# Minibinder variants against Pseudomonas 3-oxoacyl-[acyl-carrier protein] reductase

The target is 3-oxoacyl-[acyl-carrier protein] reductase from Pseudomonas.

Target sequence: MQAEKQTVLITGGASGIGAAVARLFIGQGAQVAIADIHFEQARALAAELGDNARPFALDVGDAGNVRSLVAQLGKVDVLVNSAGILLNKPFLDTEPEDFERLLRVNLLGTCLVAREAARNMLGRGGRIINVASAAGLLGFPGRTAYAASKGAVIAATRVMALELAEHGILVNAIAPGSVATAMTAATYDERFRRSITASVPLARVASPEEIAEVAVFLASPAASYITGQTFAVDGGMSSTGMTCQSLQQD

Starting binder: SGEELVEYLRHSPDWKFISSEEDPDGGTFVYRNPKLGIEITLILDFYFDENGEPSAPAKIKIKKLPSN

Backbone model:
């Protein structure tokens, strides 16, 4: 028997967590649609990963763009919603336009892609993994708009899971903590190290691959009874109450 | 480089962080220097090159702050 290859759609797939997810699914023999607003980066990654990876330009906040892309794929078995933007700005300086921009990409974009993917999955089932953030679980300075947008993703995930369960569609969120980026790799210094040691029990940032492995698990048959959940993948940061104070005692 | 400039601004007592907006590929970072009366906006594109090395080309915009 020839098993049909999974078709995996990844938003924000050109870099960071999304790129790591793409690499893992390609390694499992899936077909991967790498969708990103940065098309040339998606194209470069698809070329690296070979013929099973296809690049797409996607603005997740554009409903027409989302609908057209999902129609082109024909089949979507797994959606990983990884597209997002972060805003670091004091609450008193945060303008209405900042909230609207963050909500458009992080919340609306997640919902628009999830809706079209779910429509595609009707009759077959599927998996939807939404990337939220630990900032949707805890308060961090400068994160009001970001945290609101990611907290809303967590809330939306529960309702999507509830309504889509009758269709065999499982919907979960991942809430990453601090994850390695090109910037943190270039600028990791003692101040940053102390901040991580003070707030993260594992005393390090995660690699994008460590987040991506959870996304792949949630898409797998091993996760067949998991839906509506949010998984904090944050080195213990959001669930433990003593990390900062214990590290400050001398 | 963009990395070096961010590192300098983060550690300089004369430069105050104002805001940033980011995605995994880069972002916009705003700092102010009250002594010089200017605000700078760094537009950074971070990525890893073919060799796995970080690369961060930068564009810089400078704005004069109002006098008061």

All structures and outcomes here are computational predictions, not laboratory measurements.

## 1. Positions 22 and 47

In the starting binder, the first parent, Glu22 lies in strand 1, where it rests against target Leu86 and shares a backbone hydrogen bond with it. Binder Tyr47, in strand 4, grazes target Ala182. What follows from changing glutamate 22 to proline and tyrosine 47 to tryptophan?

Prediction: The variant is predicted to bind far worse, and the parent stays. No reliable pose emerges. Proline lacks a backbone NH and probably disrupts strand pairing with the target, though the tryptophan may also contribute.

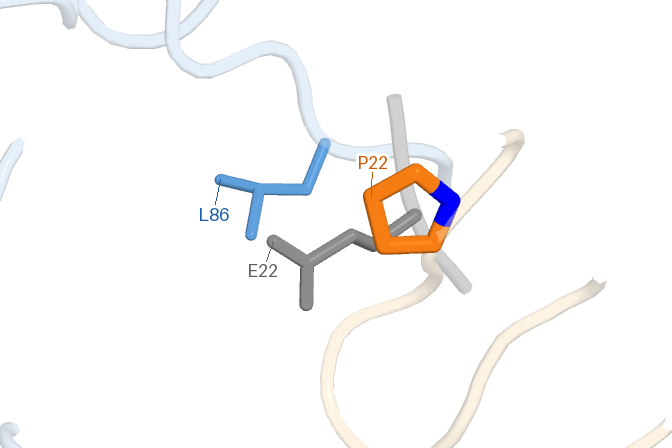
Glutamate 22 to proline beside target Leu86, with the old side chain gray, the new one orange and the target blue. Only one of the repeated predictions is pictured each time, with dashes for its possible hydrogen bonds; a bond that most other predictions lack is treated as absent in the text.

## 2. Positions 11, 20 and 25

Binder His11, in helix 1, hydrogen-bonds to target Asp189 and touches Arg191. Binder Ser20 pairs its backbone with target Asn88. The binder's loop residue Asp25 hydrogen-bonds to target Ser15, near Asp36, His38 and Gln41. How does changing histidine 11 to lysine, serine 20 to glutamine and aspartate 25 to phenylalanine fare?

Prediction: It comes out behind in the prediction and is dropped. The binder cannot be placed with confidence, so contacts offer no explanation. One possibility is that phenylalanine fits poorly among polar neighbours.

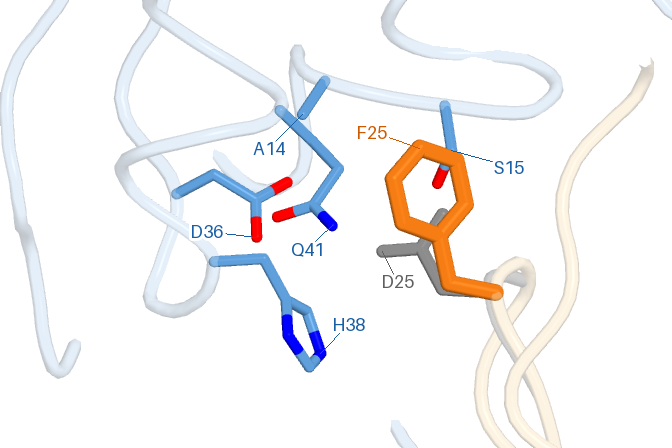
Aspartate 25 to phenylalanine, with target Ser15, Asp36, His38 and Gln41.

## 3. Positions 23 and 26

Binder Asp23, at the end of strand 1, hydrogen-bonds to target His38. Binder Gly26, in strand 2, has no stable contact. What happens on changing aspartate 23 to arginine and glycine 26 to lysine?

Prediction: The pair is predicted to be advantageous, and this variant becomes the parent. Arg23 lies against target Ile85, while Lys26 only brushes target His38. Binder Asp25 switches its hydrogen bonding from target Ser15 to His38 and Gln41. Arginine's long aliphatic stem may cover nonpolar surface that aspartate cannot reach, but neither substitution is tested alone.

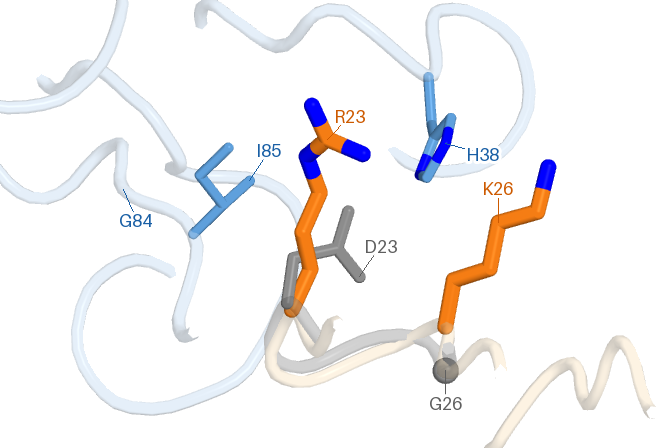
Aspartate 23 to arginine and glycine 26 to lysine, with target His38, Gly84 and Ile85.

## 4. Positions 20 and 48

Binder Ser20 pairs with the backbone of target Asn88. Binder Phe48, in strand 4, covers target Thr181, Ala182 and Ala185. What is the effect of serine 20 to glutamine with phenylalanine 48 to leucine?

Prediction: The variant is predicted to bind worse, so the parent is kept. Gln20 retains the backbone bond, but Leu48 hardly reaches target Ala182, and binder Pro54 loses target Ala185 and Ala186. The likelier cause is removal of the broad ring from this alanine-rich helix face.

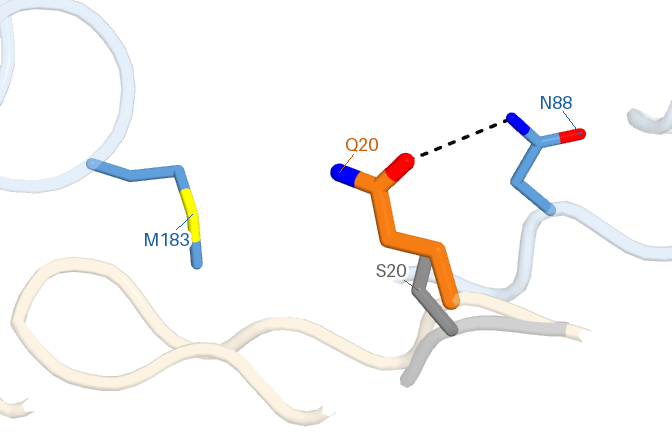
Serine 20 to glutamine, with target Asn88 and Met183.

## 5. Position 7

Binder Glu7, in helix 1, sits near target Asp189, which is also negative. Does changing glutamate 7 to glutamine matter?

Prediction: The substitution is predicted to be tolerated, with no clear gain, and is not carried forward. Gln7 hydrogen-bonds to the backbone of target Thr187. The repulsion may be weak, and the new bond may merely replace one to water.

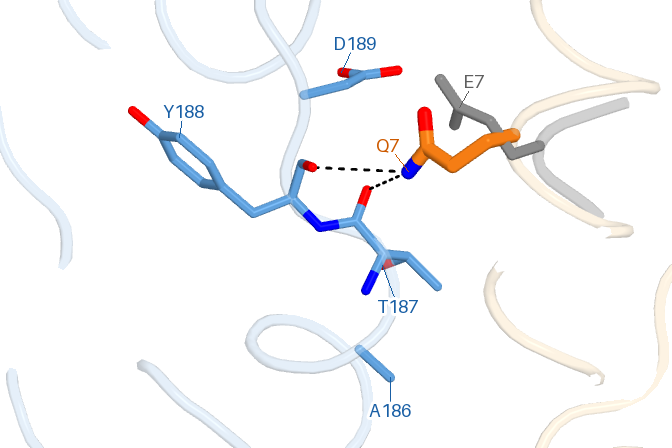
Glutamate 7 to glutamine, with target Ala186, Thr187, Tyr188 and Asp189.

## 6. Positions 20 and 24

Binder Ser20 meets target Asn88 through its backbone, and the binder's loop residue Pro24 rests on target Ser15 and Gly16. What comes of serine 20 to methionine plus proline 24 to histidine?

Prediction: The variant comes out about level, and the parent stays. Met20 keeps the backbone bond and touches target Leu86, Asn88 and Met183. His24 hydrogen-bonds to target Asp36 and contacts His38 and Ala83. Losses may offset these gains: binder Glu22 stops packing against target Leu86, and binder Asp25 gives up its hydrogen bonds.

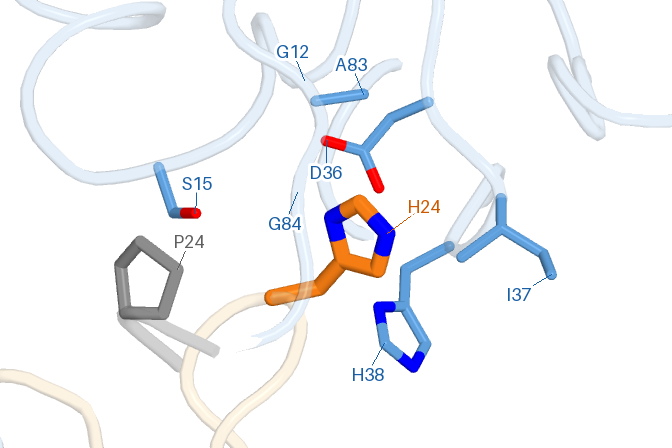
Proline 24 to histidine, with the old binder laid onto the new pose near target Ser15, Asp36, His38 and Ala83.

## 7. Position 25

Binder Asp25 touches target Ser15 and hydrogen-bonds to target His38 and Gln41. How does aspartate 25 to threonine compare with the parent?

Prediction: It is predicted to be damaging and is set aside. Thr25 still bonds to His38 and touches Gln41. Elsewhere, binder Pro24, Phe48 and Pro54 lose contact with target Gly16, Ala185 and Ala186, respectively. A branched residue next to the rigid proline may shift how the whole binder sits.

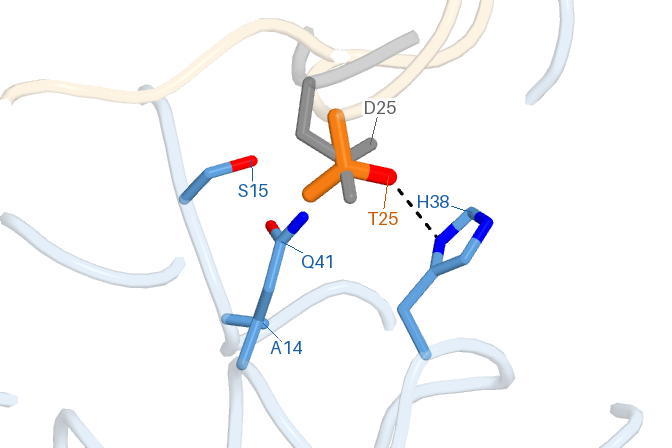
Aspartate 25 to threonine, with target Ser15, His38 and Gln41.

## 8. Positions 25 and 48

Binder Asp25 bonds to target His38 and Gln41, while binder Phe48 lies across target Thr181, Ala182 and Ala185. What results from aspartate 25 to glutamate and phenylalanine 48 to leucine?

Prediction: The variant falls behind in the prediction, leaving the parent in place. Glu25 hydrogen-bonds to target Ser15 and His38. Leu48 makes no lasting contact, and binder Pro54 again leaves the target helix. Both variants with Leu48 lose the same packing, which suggests that the ring matters, although neither isolates it.

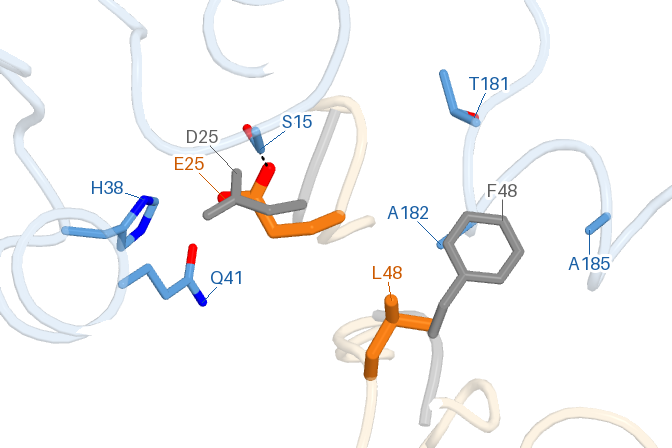
Aspartate 25 to glutamate and phenylalanine 48 to leucine, with target Ser15, His38, Gln41, Thr181, Ala182 and Ala185.

## 9. Position 24

Binder Pro24 sits against target Ser15 and Gly16. What does proline 24 to glycine do?

Prediction: The variant is predicted to bind better and becomes the parent. Gly24 only skims target Ser15 and Gly84, and binder Asp25 loses its hydrogen bonds. However, binder Arg23 now also reaches target Ile37 and Val105, and binder Glu21 meets target Ile85. A more flexible loop plausibly lets strand 1 settle onto this hydrophobic patch.

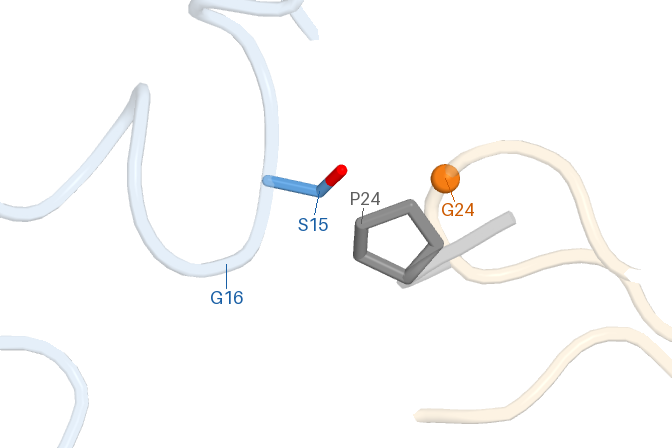
Proline 24 to glycine, with target Ser15 and Gly16.

## 10. Positions 18 and 23

In binder strand 1, Ile18 lightly contacts target Asn88, Lys89 and Pro90, and Arg23 lies on target Ile37, Ile85 and Val105. What is expected of isoleucine 18 to methionine with arginine 23 to phenylalanine?

Prediction: The pair is predicted to be tolerated, but does not displace the parent. Met18 remains peripheral. Phe23 covers the same patch plus target Gly84, while binder Glu22 loses its packing against target Leu86. The patch seems to need nonpolar contact more than a positive charge.

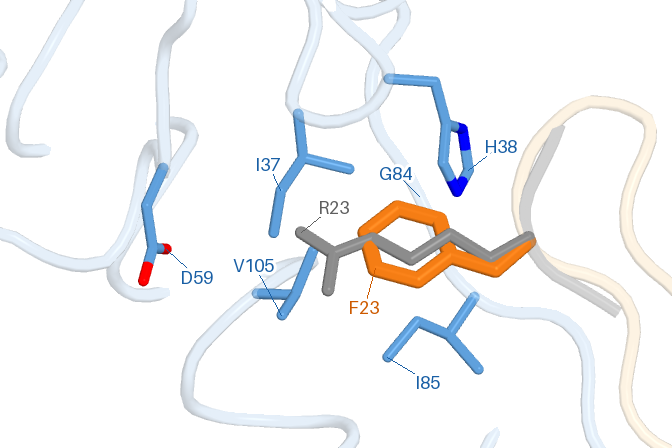
Arginine 23 to phenylalanine, with target Ile37, Gly84, Ile85 and Val105.

## 11. Position 25

With glycine beside it, binder Asp25 only grazes target Ser15 and Gln41. How does aspartate 25 to threonine fare in this parent?

Prediction: Predicted binding is about the same, and aspartate stays. Thr25 hydrogen-bonds to target Gln41. The same substitution is predicted to be damaging beside Pro24, so the looser glycine loop may accommodate what the stiffer one cannot.

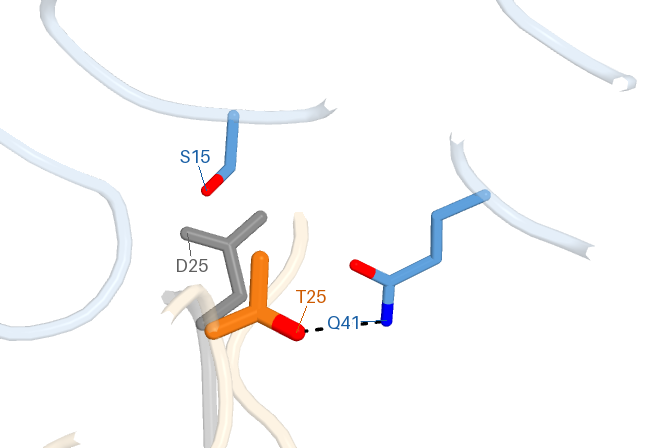
Aspartate 25 to threonine, with target Ser15 and Gln41.

## 12. Position 20

Binder Ser20 still shares a backbone hydrogen bond with target Asn88. What does serine 20 to glutamine do alone?

Prediction: It is predicted to be tolerated, and the parent is unchanged. Gln20 makes the same bond, which needs no particular side chain. This points to the other substitutions as the trouble in variants 2 and 4, though those have different parents.

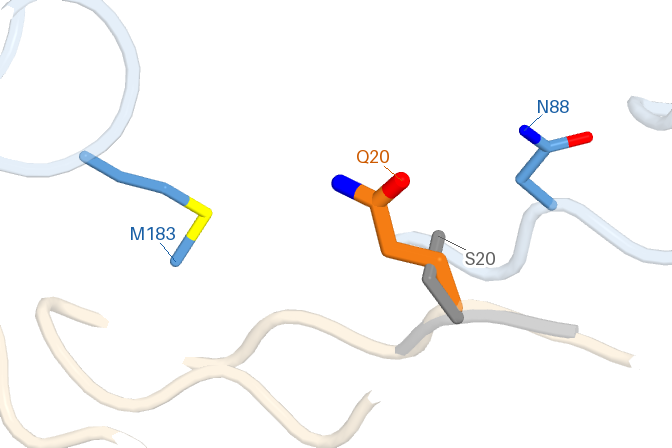
Serine 20 to glutamine, beside target Asn88 and Met183.

## 13. Positions 3, 10 and 22

In binder helix 1, Glu3 touches target Ala186, while Arg10 forms a salt bridge with target Asp189 and bonds to the backbone of target Thr187. Binder Glu22 pairs with target Leu86 and touches Met183. What follows from glutamate 3 to tryptophan, arginine 10 to phenylalanine and glutamate 22 to arginine?

Prediction: Together they are predicted to be damaging, and none is kept. Trp3 contacts target Ala186 and Thr187, bonding to the former's backbone, and Arg22 preserves the glutamate's contacts. Phe10 finds no steady partner. Losing the polar links of Arg10 is the likeliest cause, though it is not isolated.

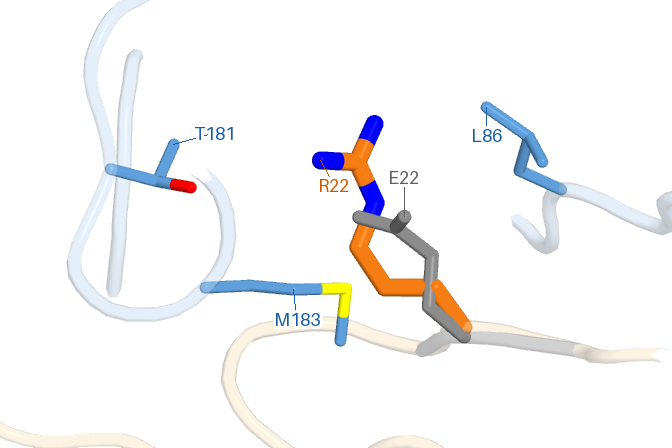
Glutamate 22 to arginine, with target Leu86, Thr181 and Met183.

## 14. Positions 11 and 25

Binder His11 now only brushes target Asp189 and Arg191, as binder Asp25 does target Ser15 and Gln41. What happens with histidine 11 to tyrosine and aspartate 25 to asparagine?

Prediction: The variant roughly ties with the parent, which is retained. Tyr11 hydrogen-bonds to target Asp189, and Asn25 stays at the fringe. As in variant 5, an added polar bond in this region appears to be worth little.

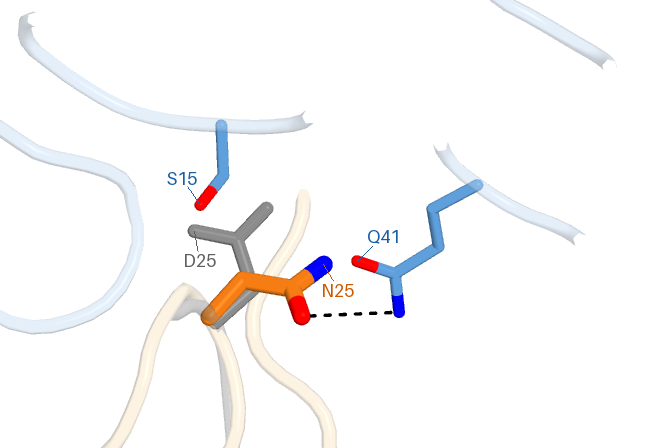
Aspartate 25 to asparagine, with target Ser15 and Gln41.

## 15. Positions 3 and 27

Binder Glu3 rests on target Ala186, and binder Gly27, in strand 2, scarcely meets target Met183. How do glutamate 3 to valine and glycine 27 to tyrosine fare?

Prediction: The variant comes out ahead in the prediction and becomes the parent. Val3 contacts target Ala186 and Thr187. Tyr27 hydrogen-bonds to target Thr181 and leans on Met183, while binder Glu22 and Phe46 lose some packing. Valine may suit the nonpolar alanine better than glutamate does, but either substitution could be responsible.

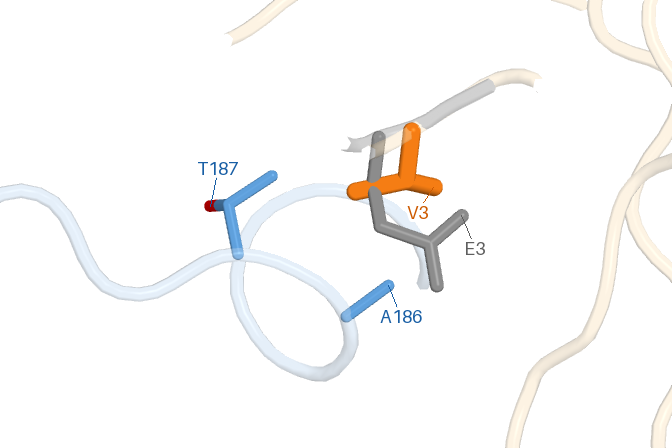
Glutamate 3 to valine, with target Ala186 and Thr187.

## 16. Positions 20, 22 and 23

Binder Ser20 and Glu22 pair with the backbones of target Asn88 and Leu86, and binder Arg23 covers target Ile37, Ile85 and Val105. What is the effect of serine 20 to asparagine, glutamate 22 to tyrosine and arginine 23 to tryptophan?

Prediction: This variant is predicted to bind worse and is dropped. The backbone bonds persist, Tyr22 adds packing against target Leu86, and Trp23 covers the same patch as arginine. The contacts do not explain the decline.

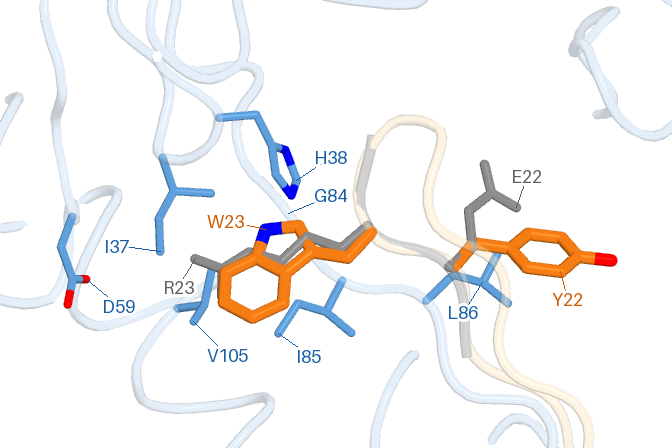
Arginine 23 to tryptophan and glutamate 22 to tyrosine, with target Ile37, Ile85, Leu86 and Val105.

## 17. Positions 6, 18 and 27

Binder Val6, in helix 1, and Tyr27 both touch target Met183, and the tyrosine also bonds to target Thr181. Binder Ile18 skims target Asn88, Lys89 and Pro90. What comes of valine 6 to leucine, isoleucine 18 to leucine and tyrosine 27 to glycine?

Prediction: The combination is predicted to be advantageous and is kept. All three new residues touch the target only lightly. However, binder Arg10 gains packing and a hydrogen bond to the backbone at target Thr187, and binder Glu22 regains target Met183, so the benefit may come from reseating the binder. Tyr27 appears dispensable here, which hints, without proof, that Val3 contributes to the gain in variant 15.

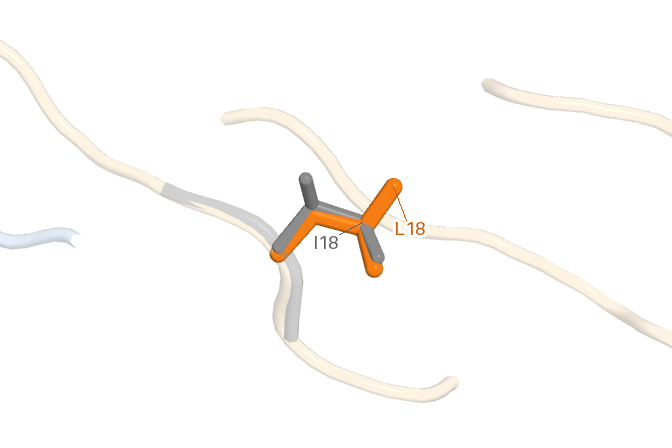
Isoleucine 18 to leucine, with no target residue close enough to be drawn.

## The best design and what the target wants

Variant 17 is the best overall and is predicted to bind far better than the start, with a confidently modelled interface. It carries glutamate 3 to valine, valine 6 to leucine, isoleucine 18 to leucine, aspartate 23 to arginine, proline 24 to glycine and glycine 26 to lysine.

Final binder: SGVELLEYLRHSPDWKFLSSEERGDKGTFVYRNPKLGIEITLILDFYFDENGEPSAPAKIKIKKLPSN

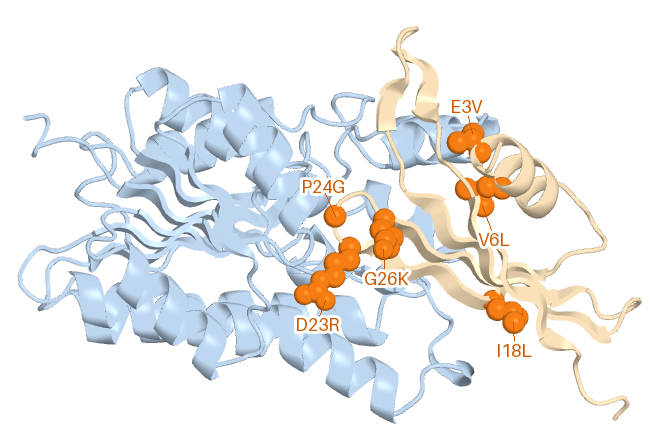
The final complex, with the target pale blue, the binder pale orange and side chains that differ from the start as orange spheres.

The predictions favor a binder strand whose backbone pairs with target Asn88 and Leu86 at positions 20 and 22, with binder Glu21 forming a salt bridge to target Arg101. Position 20 accepts several side chains. Position 23 suits a residue with enough nonpolar reach to cover target Ile37, Ile85 and Val105, such as arginine or phenylalanine, followed by a flexible glycine at 24.

Along the target helix from Ala182 to Thr187, the predictions favor hydrophobic cover from binder Val3, Phe29, Phe46, Phe48 and Pro54, with binder Arg10 reaching target Asp189. Extra hydrogen bonds from binder positions 7, 11 and 25 bring little.

The predictions disfavor threonine at binder position 25 beside a proline at 24. On the evidence of combined substitutions only, they also argue against proline at 22, leucine at 48, phenylalanine at 10 or 25, and large aromatics at 22 and 23 together.